The target is a DUF2267 domain-containing protein, and the sequence used here may be a single domain of it.

Target sequence: MISDRHAPSQQSYGAAYEQMLEKVRYEGAYPTRERAEEAIRLVLAGLGRQVTGDERVDLARCLPVEAARVLTAQIPDTQPLTGWAFVKDLATRTGASLATTRWDTGSVFSAVAAYAGSDLITRILRQLPSGYALLFGRAELTTAA

The binding site is built mostly from helices, with a few loop residues alongside. Facing it is a helical minibinder of 74 residues.

Starting binder: GDLKVIKEITKAMQDLYDANYTATQIQKRAIDLVEEAPPKLTDVEYDRVGKASKEKIRELRPKDEKRRAEQANS

Structure prediction before any mutation:
């Protein structure tokens, strides 16, 4: 029986990461936190294979530590992917449909954008090939990216 | 264009909810409908349809959960 300690976590996650799980659960309309976490891990691993340099460091600092660890554990790919290719790559890795994967990507990216803020997302979009602006909810930047 | 597709998909989702389908079943059907939409959507149109479908599921899932809980208890 817990008496004096408040541990608002699933599997001893920090409060910030618990909040991210709920935000992604809402954004993607997932039935469980576990499914939201699967999306987070898949998409952040993918993003960690694409984002480099100062933008990578700044993004990792904005995210809850558990999420940042997924992002930073990746080795960036030598060939950048367009937003379309990013979604296809993730779909190939999991065997899921493109529509399911786009759903997951958009849901996680919406949460990432909220943590990162508009200026950092703009910097990230400038670093990446075309197609990511829509995924991050920044349709107004589609022609720029 | 995409507004017509959005209206058709969101109506289908509401109809399934009214027919007592679960939010998870409705979400799966919505994803299939987006995948099957003819003519092939542009990336911008595809994004708009997907976002509208997510918004509809965000509306329906809590209602479905409440409805399921009420059926179990009263």
């Amino acid at each position: 029986m817990i008496s004096d300690r408040h541990a608002p976590s699933q599997q001893s996650y920090g409060a910030a990461y618990e909040q991210m799980l709920e935000k992604v659960r809402y954004e993607g309309a997932y039935p469980t936190r576990e499914r939201a976490e699967e999306a987070i891990r898949l998409v952040l691993a993918g993003l960690g294979r694409q984002v480099t340099g100062d933008e990578r460091v700044d993004l990792a600092r904005c995210l809850p530590v558990e999420a940042a660890r997924v992002l930073t554990a990746q080795i960036p790919d030598t060939q950048p992917l367009t937003g379309w290719a990013f979604v296809k790559d993730l779909a190939t890795r999991t065997g899921a449909s493109l529509a399911t994967t786009r759903w997951d990507t958009g849901s996680v990216f919406s949460a990432v954008a909220a943590y990162a803020g508009s200026d950092l997302i703009t910097r990230i979009l400038r670093q990446l090939p075309s197609g990511y602006a829509l995924l991050f909810g920044r349709a107004e930047l589609t022609t720029a990216a | 264009g995409d507004l017509k597709v959005i209206k058709e998909i969101t109506k289908a989702m509401q109809d399934l909810y009214d027919a007592n389908y679960t939010a998870t079943q409705i979400q799966k059907r919505a994803i299939d409908l987006v995948e099957e939409a003819p003519p092939k959507l542009t990336d911008v149109e595809y994004d708009r349809v997907g976002k509208a479908s997510k918004e509809k599921i965000r509306e329906l899932r809590p209602k479905d959960e409440k409805r399921r809980a009420e059926q179990a208890n009263s």

At the start, helix 2 of the binder lies against target A99 and W103. Helix 3 also meets W103, and runs from target R102 and L134 at one end to the target segment between Y26 and P31 at the other. All structures and binding effects here are computed, not measured, and may be mistaken. Each step makes one or two edits to the reference, meaning the best design so far, and is compared with it.

We begin with Q27I+E65V. Binder Q27, in helix 2, rests against target W103, while E65, in helix 3, only grazes target R25. The predicted effect is negative, and the starting design remains the reference. The variant cannot be placed reliably on the target, so there are no new contacts to interpret, and we cannot assign the loss to either edit.

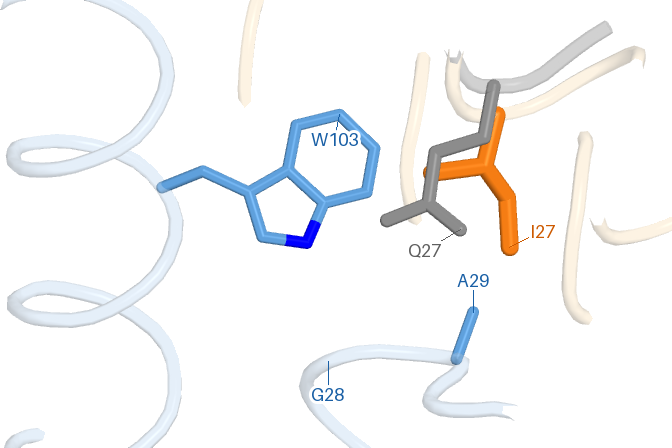
Q27I near target G28, A29 and W103, with the old side chain gray, the new one orange and target residues blue. Each close-up shows one of several predicted models, with close polar atoms joined by dashes; the discussion ignores those that don't recur across predictions.

Next is G50E, in helix 3, where the glycine makes no lasting contact with the target. Predicted binding is greatly improved, and this variant becomes the reference. E50 lies against target W103 and hydrogen bonds to its backbone, although binder E35 loses its hydrogen bond to the backbone of target A99. A long side chain probably fills space that glycine leaves empty beside the tryptophan. Replacing a flexible glycine may also steady the helix.

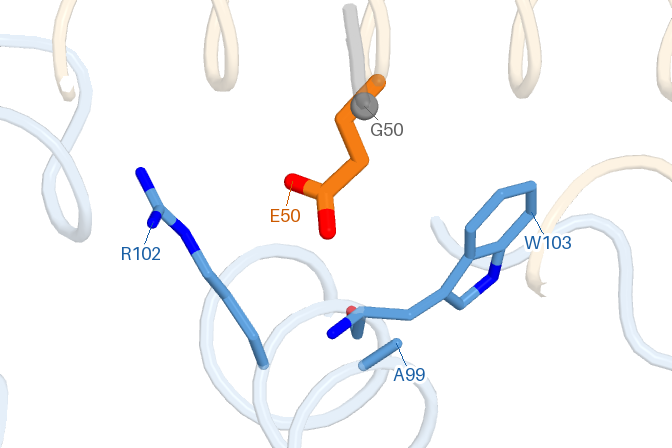
G50E beside target A99, R102 and W103.

E35H changes a helix 2 glutamate that leans on target A99. The edit is predicted to destabilize the complex and is dropped. H35 still touches A99, so the contacts do not explain the loss. One possibility is that a rigid ring fits here less well than a slender, flexible side chain.

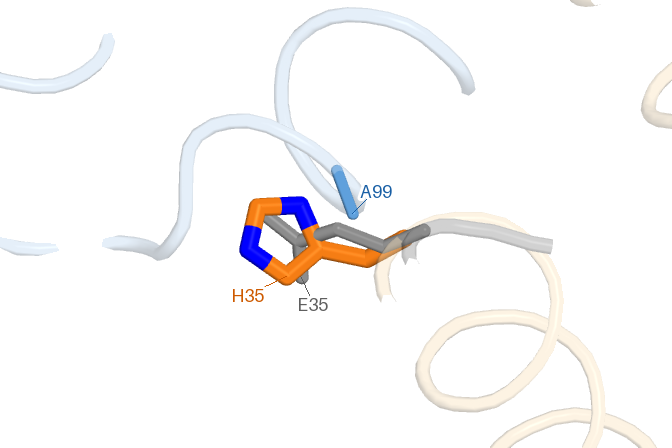
E35H next to target A99.

One position earlier, V34L replaces a valine that has no steady partner on the target. The predicted effect is positive, and L34 joins the reference. The leucine reaches target W103, binder I31 gains contact with target T100, and binder E35 recovers its hydrogen bond to the A99 backbone. Leucine extends one carbon farther than valine, which likely lets it cover more of the tryptophan's nonpolar surface.

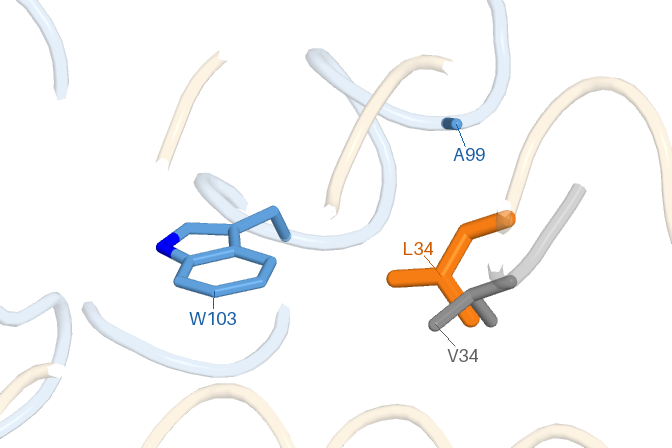
V34L with target A99 and W103.

Now consider K54F, in helix 3. The lysine lies along target W103 and hydrogen bonds both to that residue's backbone and to target S107. Predicted binding is sharply reduced, so K54 stays. No dependable bound arrangement emerges for the variant. Phenylalanine's side chain cannot donate hydrogen bonds, and a plausible reading is that this spot needs the polar tip of lysine as well as its hydrocarbon stem.

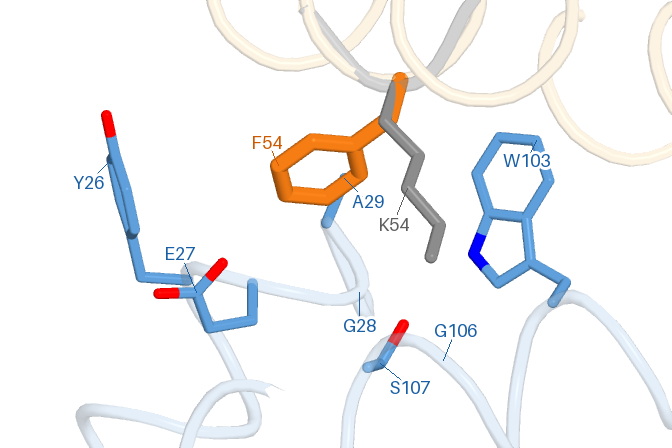
K54F, with the variant laid onto the earlier design's pose, among target Y26, E27, G28, A29, W103, G106 and S107.

E35Q swaps an acid for an amide at the binder residue that touches target A99 and bonds to its backbone. Predicted binding is essentially unchanged, and the reference keeps E35. Q35 makes the same contact and the same hydrogen bond. This suggests that shape and an oxygen able to accept the bond matter more here than negative charge.

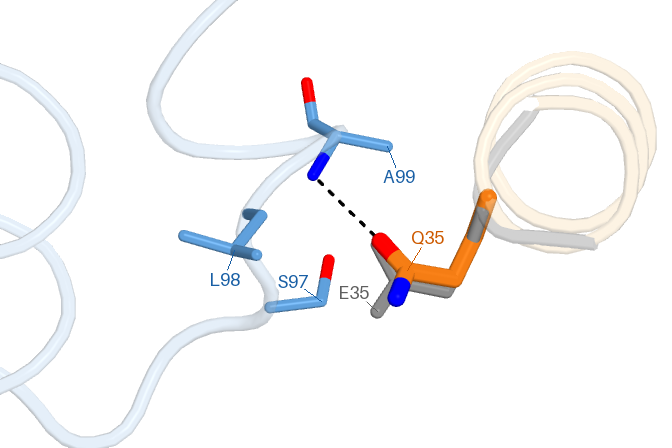
E35Q alongside target S97, L98 and A99.

The next step, P38M+I57M, alters both interface helices. P38, in helix 2, has no regular contact with the target, and I57, in helix 3, touches target A29. The pair is predicted to stabilize the complex, and both edits are carried forward. M38 settles against target W84, L98 and A99, while M57 meets target W103 instead of A29. Binder Q27 and R61 now pack against that alanine. Flexible, nonpolar methionines plausibly suit both of these hydrophobic surfaces, but because they arrive together, we cannot divide the credit.

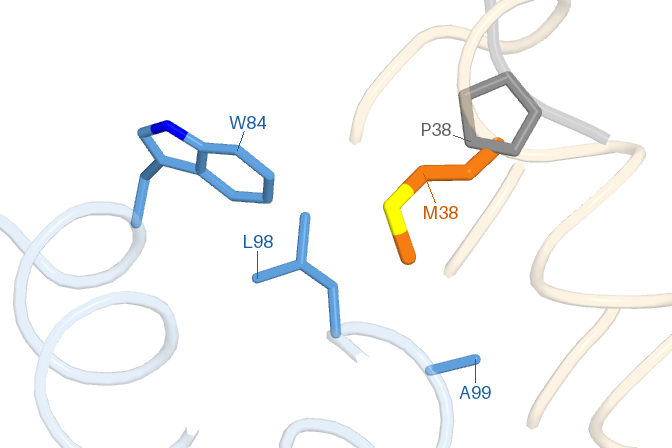
P38M facing target W84, L98 and A99.

With E50M we return to the binder glutamate that now lies against target R102 and W103 and hydrogen bonds to the W103 backbone. The predicted effect is neutral, and E50 is retained. M50 touches both target residues but makes no such hydrogen bond. The benefit over glycine therefore probably comes largely from having a long side chain in this space, with the polar bond being replaceable.

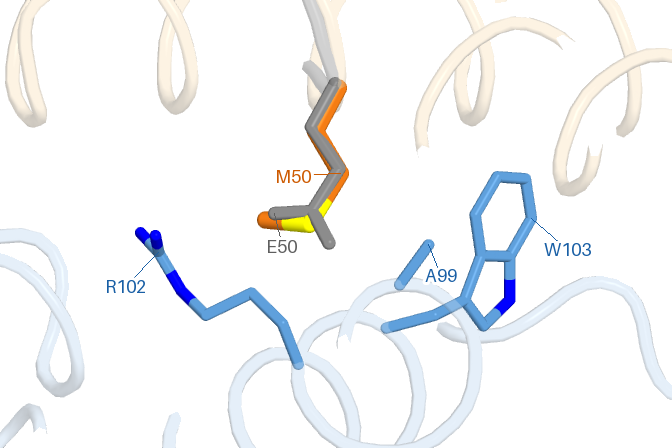
E50M near target A99, R102 and W103.

S53T adds a methyl group to a helix 3 serine that touches target W103. It is predicted neither to stabilize nor to destabilize the complex, so the reference stands. T53 keeps the W103 contact, while binder M38 loses touch with target W84. Either small hydroxyl side chain seems to fit.

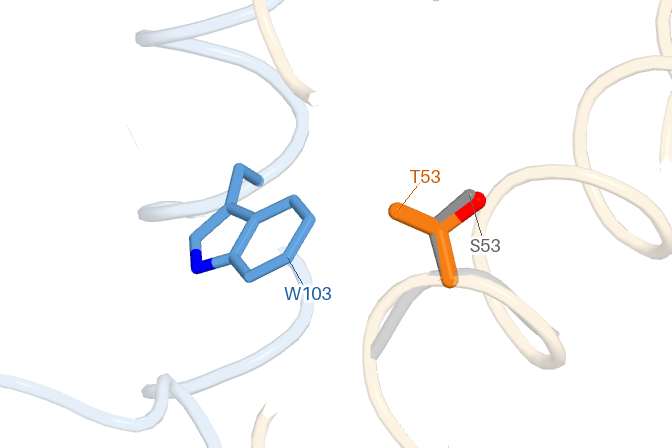
S53T beside target W103.

Now take L34Y+E50N. Binder L34 rests on target W103, and binder E50 contacts R102 and W103, with a hydrogen bond to the latter's backbone. The predicted effect is strongly negative, and neither edit is kept. Y34 meets target A99 in place of W103, and N50 only brushes R102 and W103. Binder Q27 also loses target A29, and binder E35 loses its bond to the A99 backbone. Tyrosine may be too bulky and asparagine too short to maintain the packing around the tryptophan, though neither edit is tested alone.

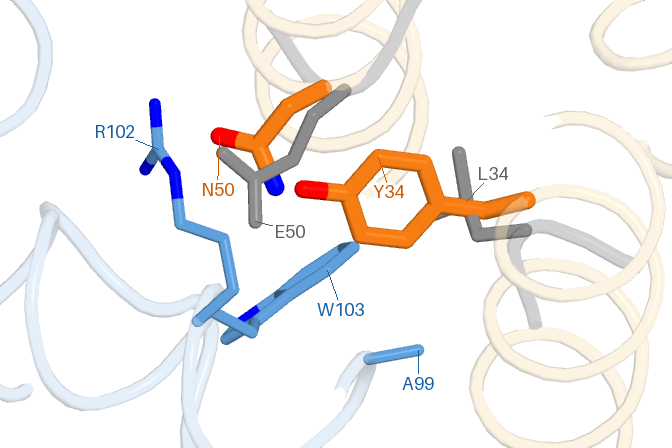
L34Y+E50N around target A99, R102 and W103.

E65Y replaces a helix 3 glutamate that, in the current reference, forms a salt bridge with target R25. Predicted binding stays about level, and the edit is not adopted. Y65 finds no steady partner on the target. The salt bridge apparently contributes little, as is common for ion pairs at the edge of an interface, where water competes for both charges.

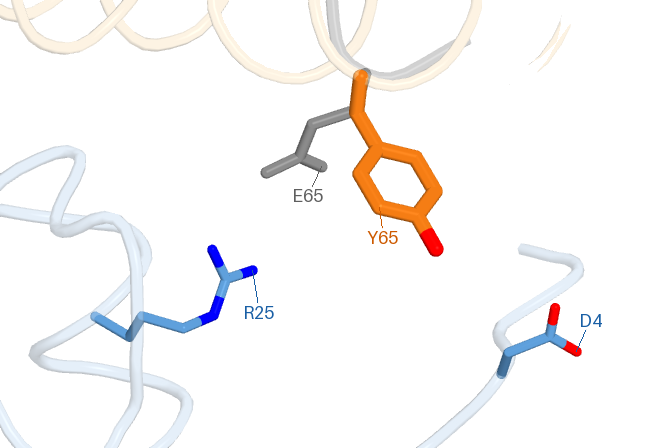
E65Y with target D4 and R25.

Toward the other end of helix 3, D47Y changes an aspartate that touches target L134. The predicted effect is negligible, and D47 remains. Y47 keeps L134 and also reaches target G137 and A139. The wider contact brings no evident gain, perhaps because the ring lies over these small residues without becoming well buried.

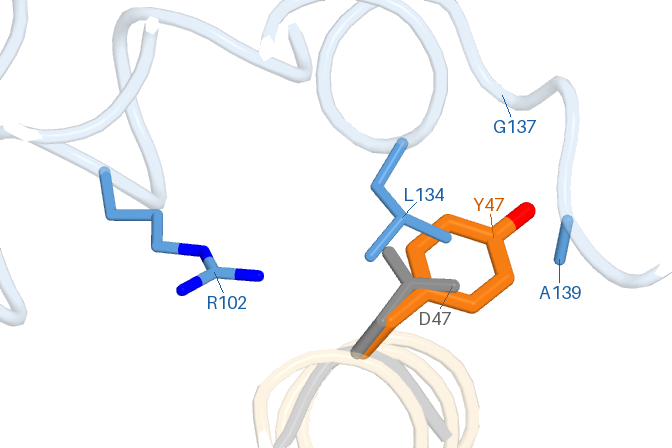
D47Y near target R102, L134, G137 and A139.

E35W puts tryptophan in place of the binder glutamate that sits against target A99 and bonds to its backbone. This is predicted to destabilize the complex severely, and the edit is discarded. The binder shifts on the target, with W35 now against target W84, V87, R102 and L135. Binder Q27, I31 and M38 lose their respective contacts with target A29, T100 and L98. The large ring probably cannot fit where glutamate sits, and its new contacts do not appear to repay the disruption.

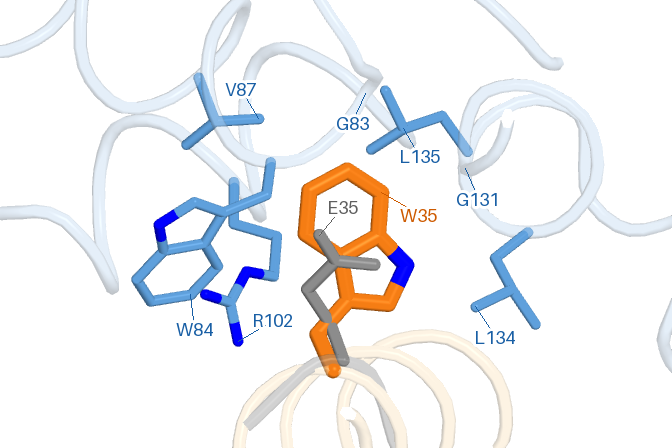
E35W, with the old binder laid onto the new pose, among target residues including W84, V87, R102 and L135.

In E35Q+R61I, the amide edit beside target A99 is paired with an edit in helix 3. There, binder R61 hydrogen bonds to the backbone of target A29 and lies along the loop residues A29, Y30 and P31. Predicted binding is about the same, so the reference holds. Q35 bonds to the backbones of target L98 and A99, while I61 keeps only the packing against A29. Elsewhere, binder A23 meets target P31, the backbone of binder D43 bonds to target R102, and binder M57 takes over from Q27 against A29. These gains and losses may roughly cancel.

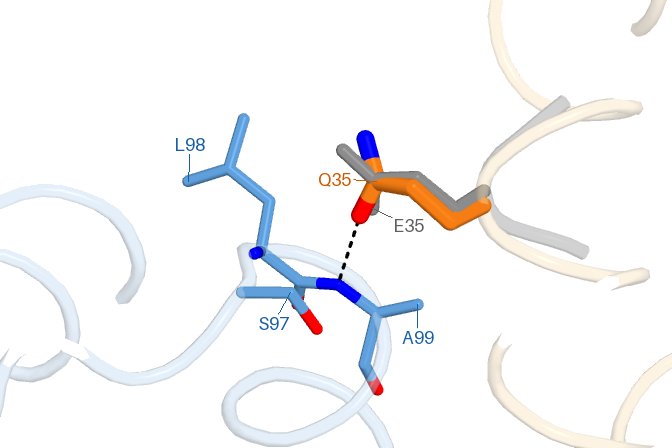
E35Q, from the paired edit, near target S97, L98 and A99.

E35Q+R61L replaces the same two residues, the glutamate at target A99 and the arginine along the target loop, this time with leucine at 61. The predicted effect is again neutral, and the pair is set aside. L61 touches target A29 and P31, while Q35 and the surrounding contacts change as in the previous step. The loop seems indifferent to how this nonpolar side chain branches.

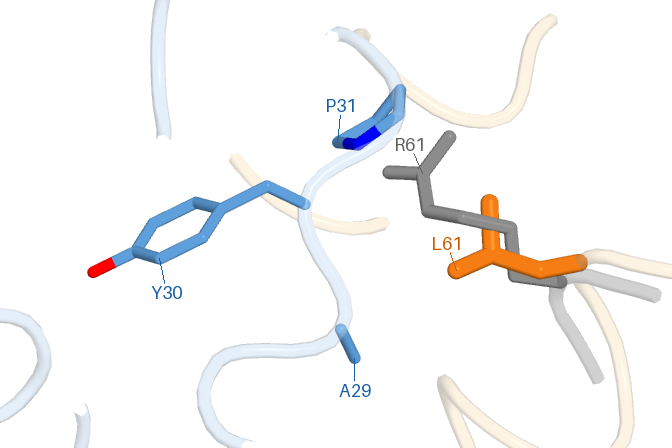
R61L against target A29, Y30 and P31.

R61I alone tests the arginine's contacts with target A29, Y30 and P31 while leaving binder E35 in place. There is no appreciable change in predicted binding, and R61 is kept. I61 touches A29 and P31 without the backbone hydrogen bond. The contact changes at binder A23, Q27, D43 and M57 recur, so they do not require Q35, and binder R58 loses its salt bridge with target E27. Nonpolar packing and these small adjustments appear able to stand in for arginine.

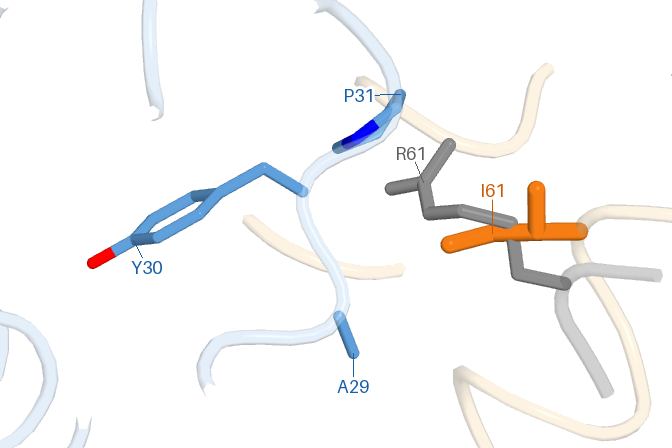
R61I against target A29, Y30 and P31.

M38I puts a branched side chain where the binder's methionine meets target W84, L98 and A99. Predicted binding is effectively unchanged, and M38 stays. I38 touches the same residues, while binder E35 adds a hydrogen bond to the L98 backbone and binder Y46 reaches W84. This patch seems to accept hydrophobic side chains of either shape.

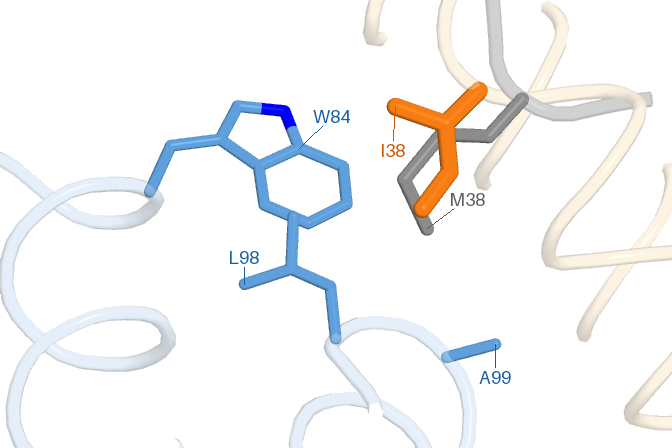
M38I facing target W84, L98 and A99.

The best design of the series carries V34L+P38M+G50E+I57M. Its predicted binding is greatly improved over the start, and its interface is modelled with confidence.

Final binder: GDLKVIKEITKAMQDLYDANYTATQIQKRAIDLLEEAMPKLTDVEYDRVEKASKEKMRELRPKDEKRRAEQANS

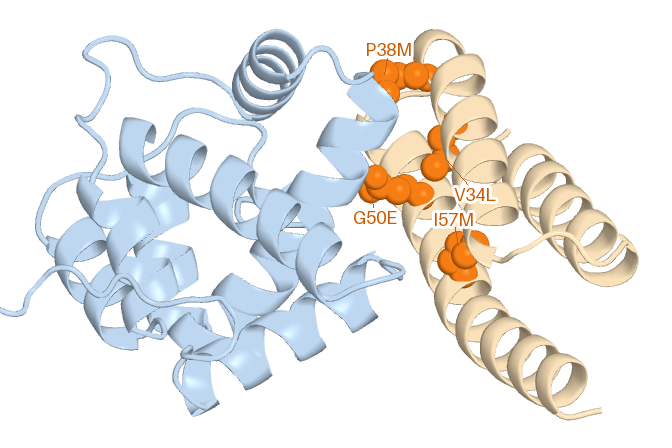
The whole final complex, with the target pale blue, the binder pale orange and the side chains that differ from the start as orange spheres.

What does this target want from a binder? The predictions favor surrounding target W103 from both helices, using binder Q27, I31, L34, E50, S53, K54 and M57. Position 50 does best with a long side chain, either glutamate or methionine, and position 34 prefers leucine to valine. At 54, the predictions favor lysine, which combines packing with hydrogen bonds, while 53 accepts serine or threonine.

Beside this center, they favor glutamate or glutamine at binder position 35, bonded to the backbone of target A99. Methionine or isoleucine at 38 covers target W84, L98 and A99, although the gain over proline is seen only together with I57M. Binder R58 bonds to target Y26 and E27, but its importance is untested. Binder positions 47, 61 and 65 tolerate the replacements that were tried singly, without benefit.

The predictions argue against glycine at 50, rings at 35 or 54, and the pairs Q27I+E65V and L34Y+E50N. Overall, they favor a close fit around target W103 and A99 over simply adding contacts at the margins.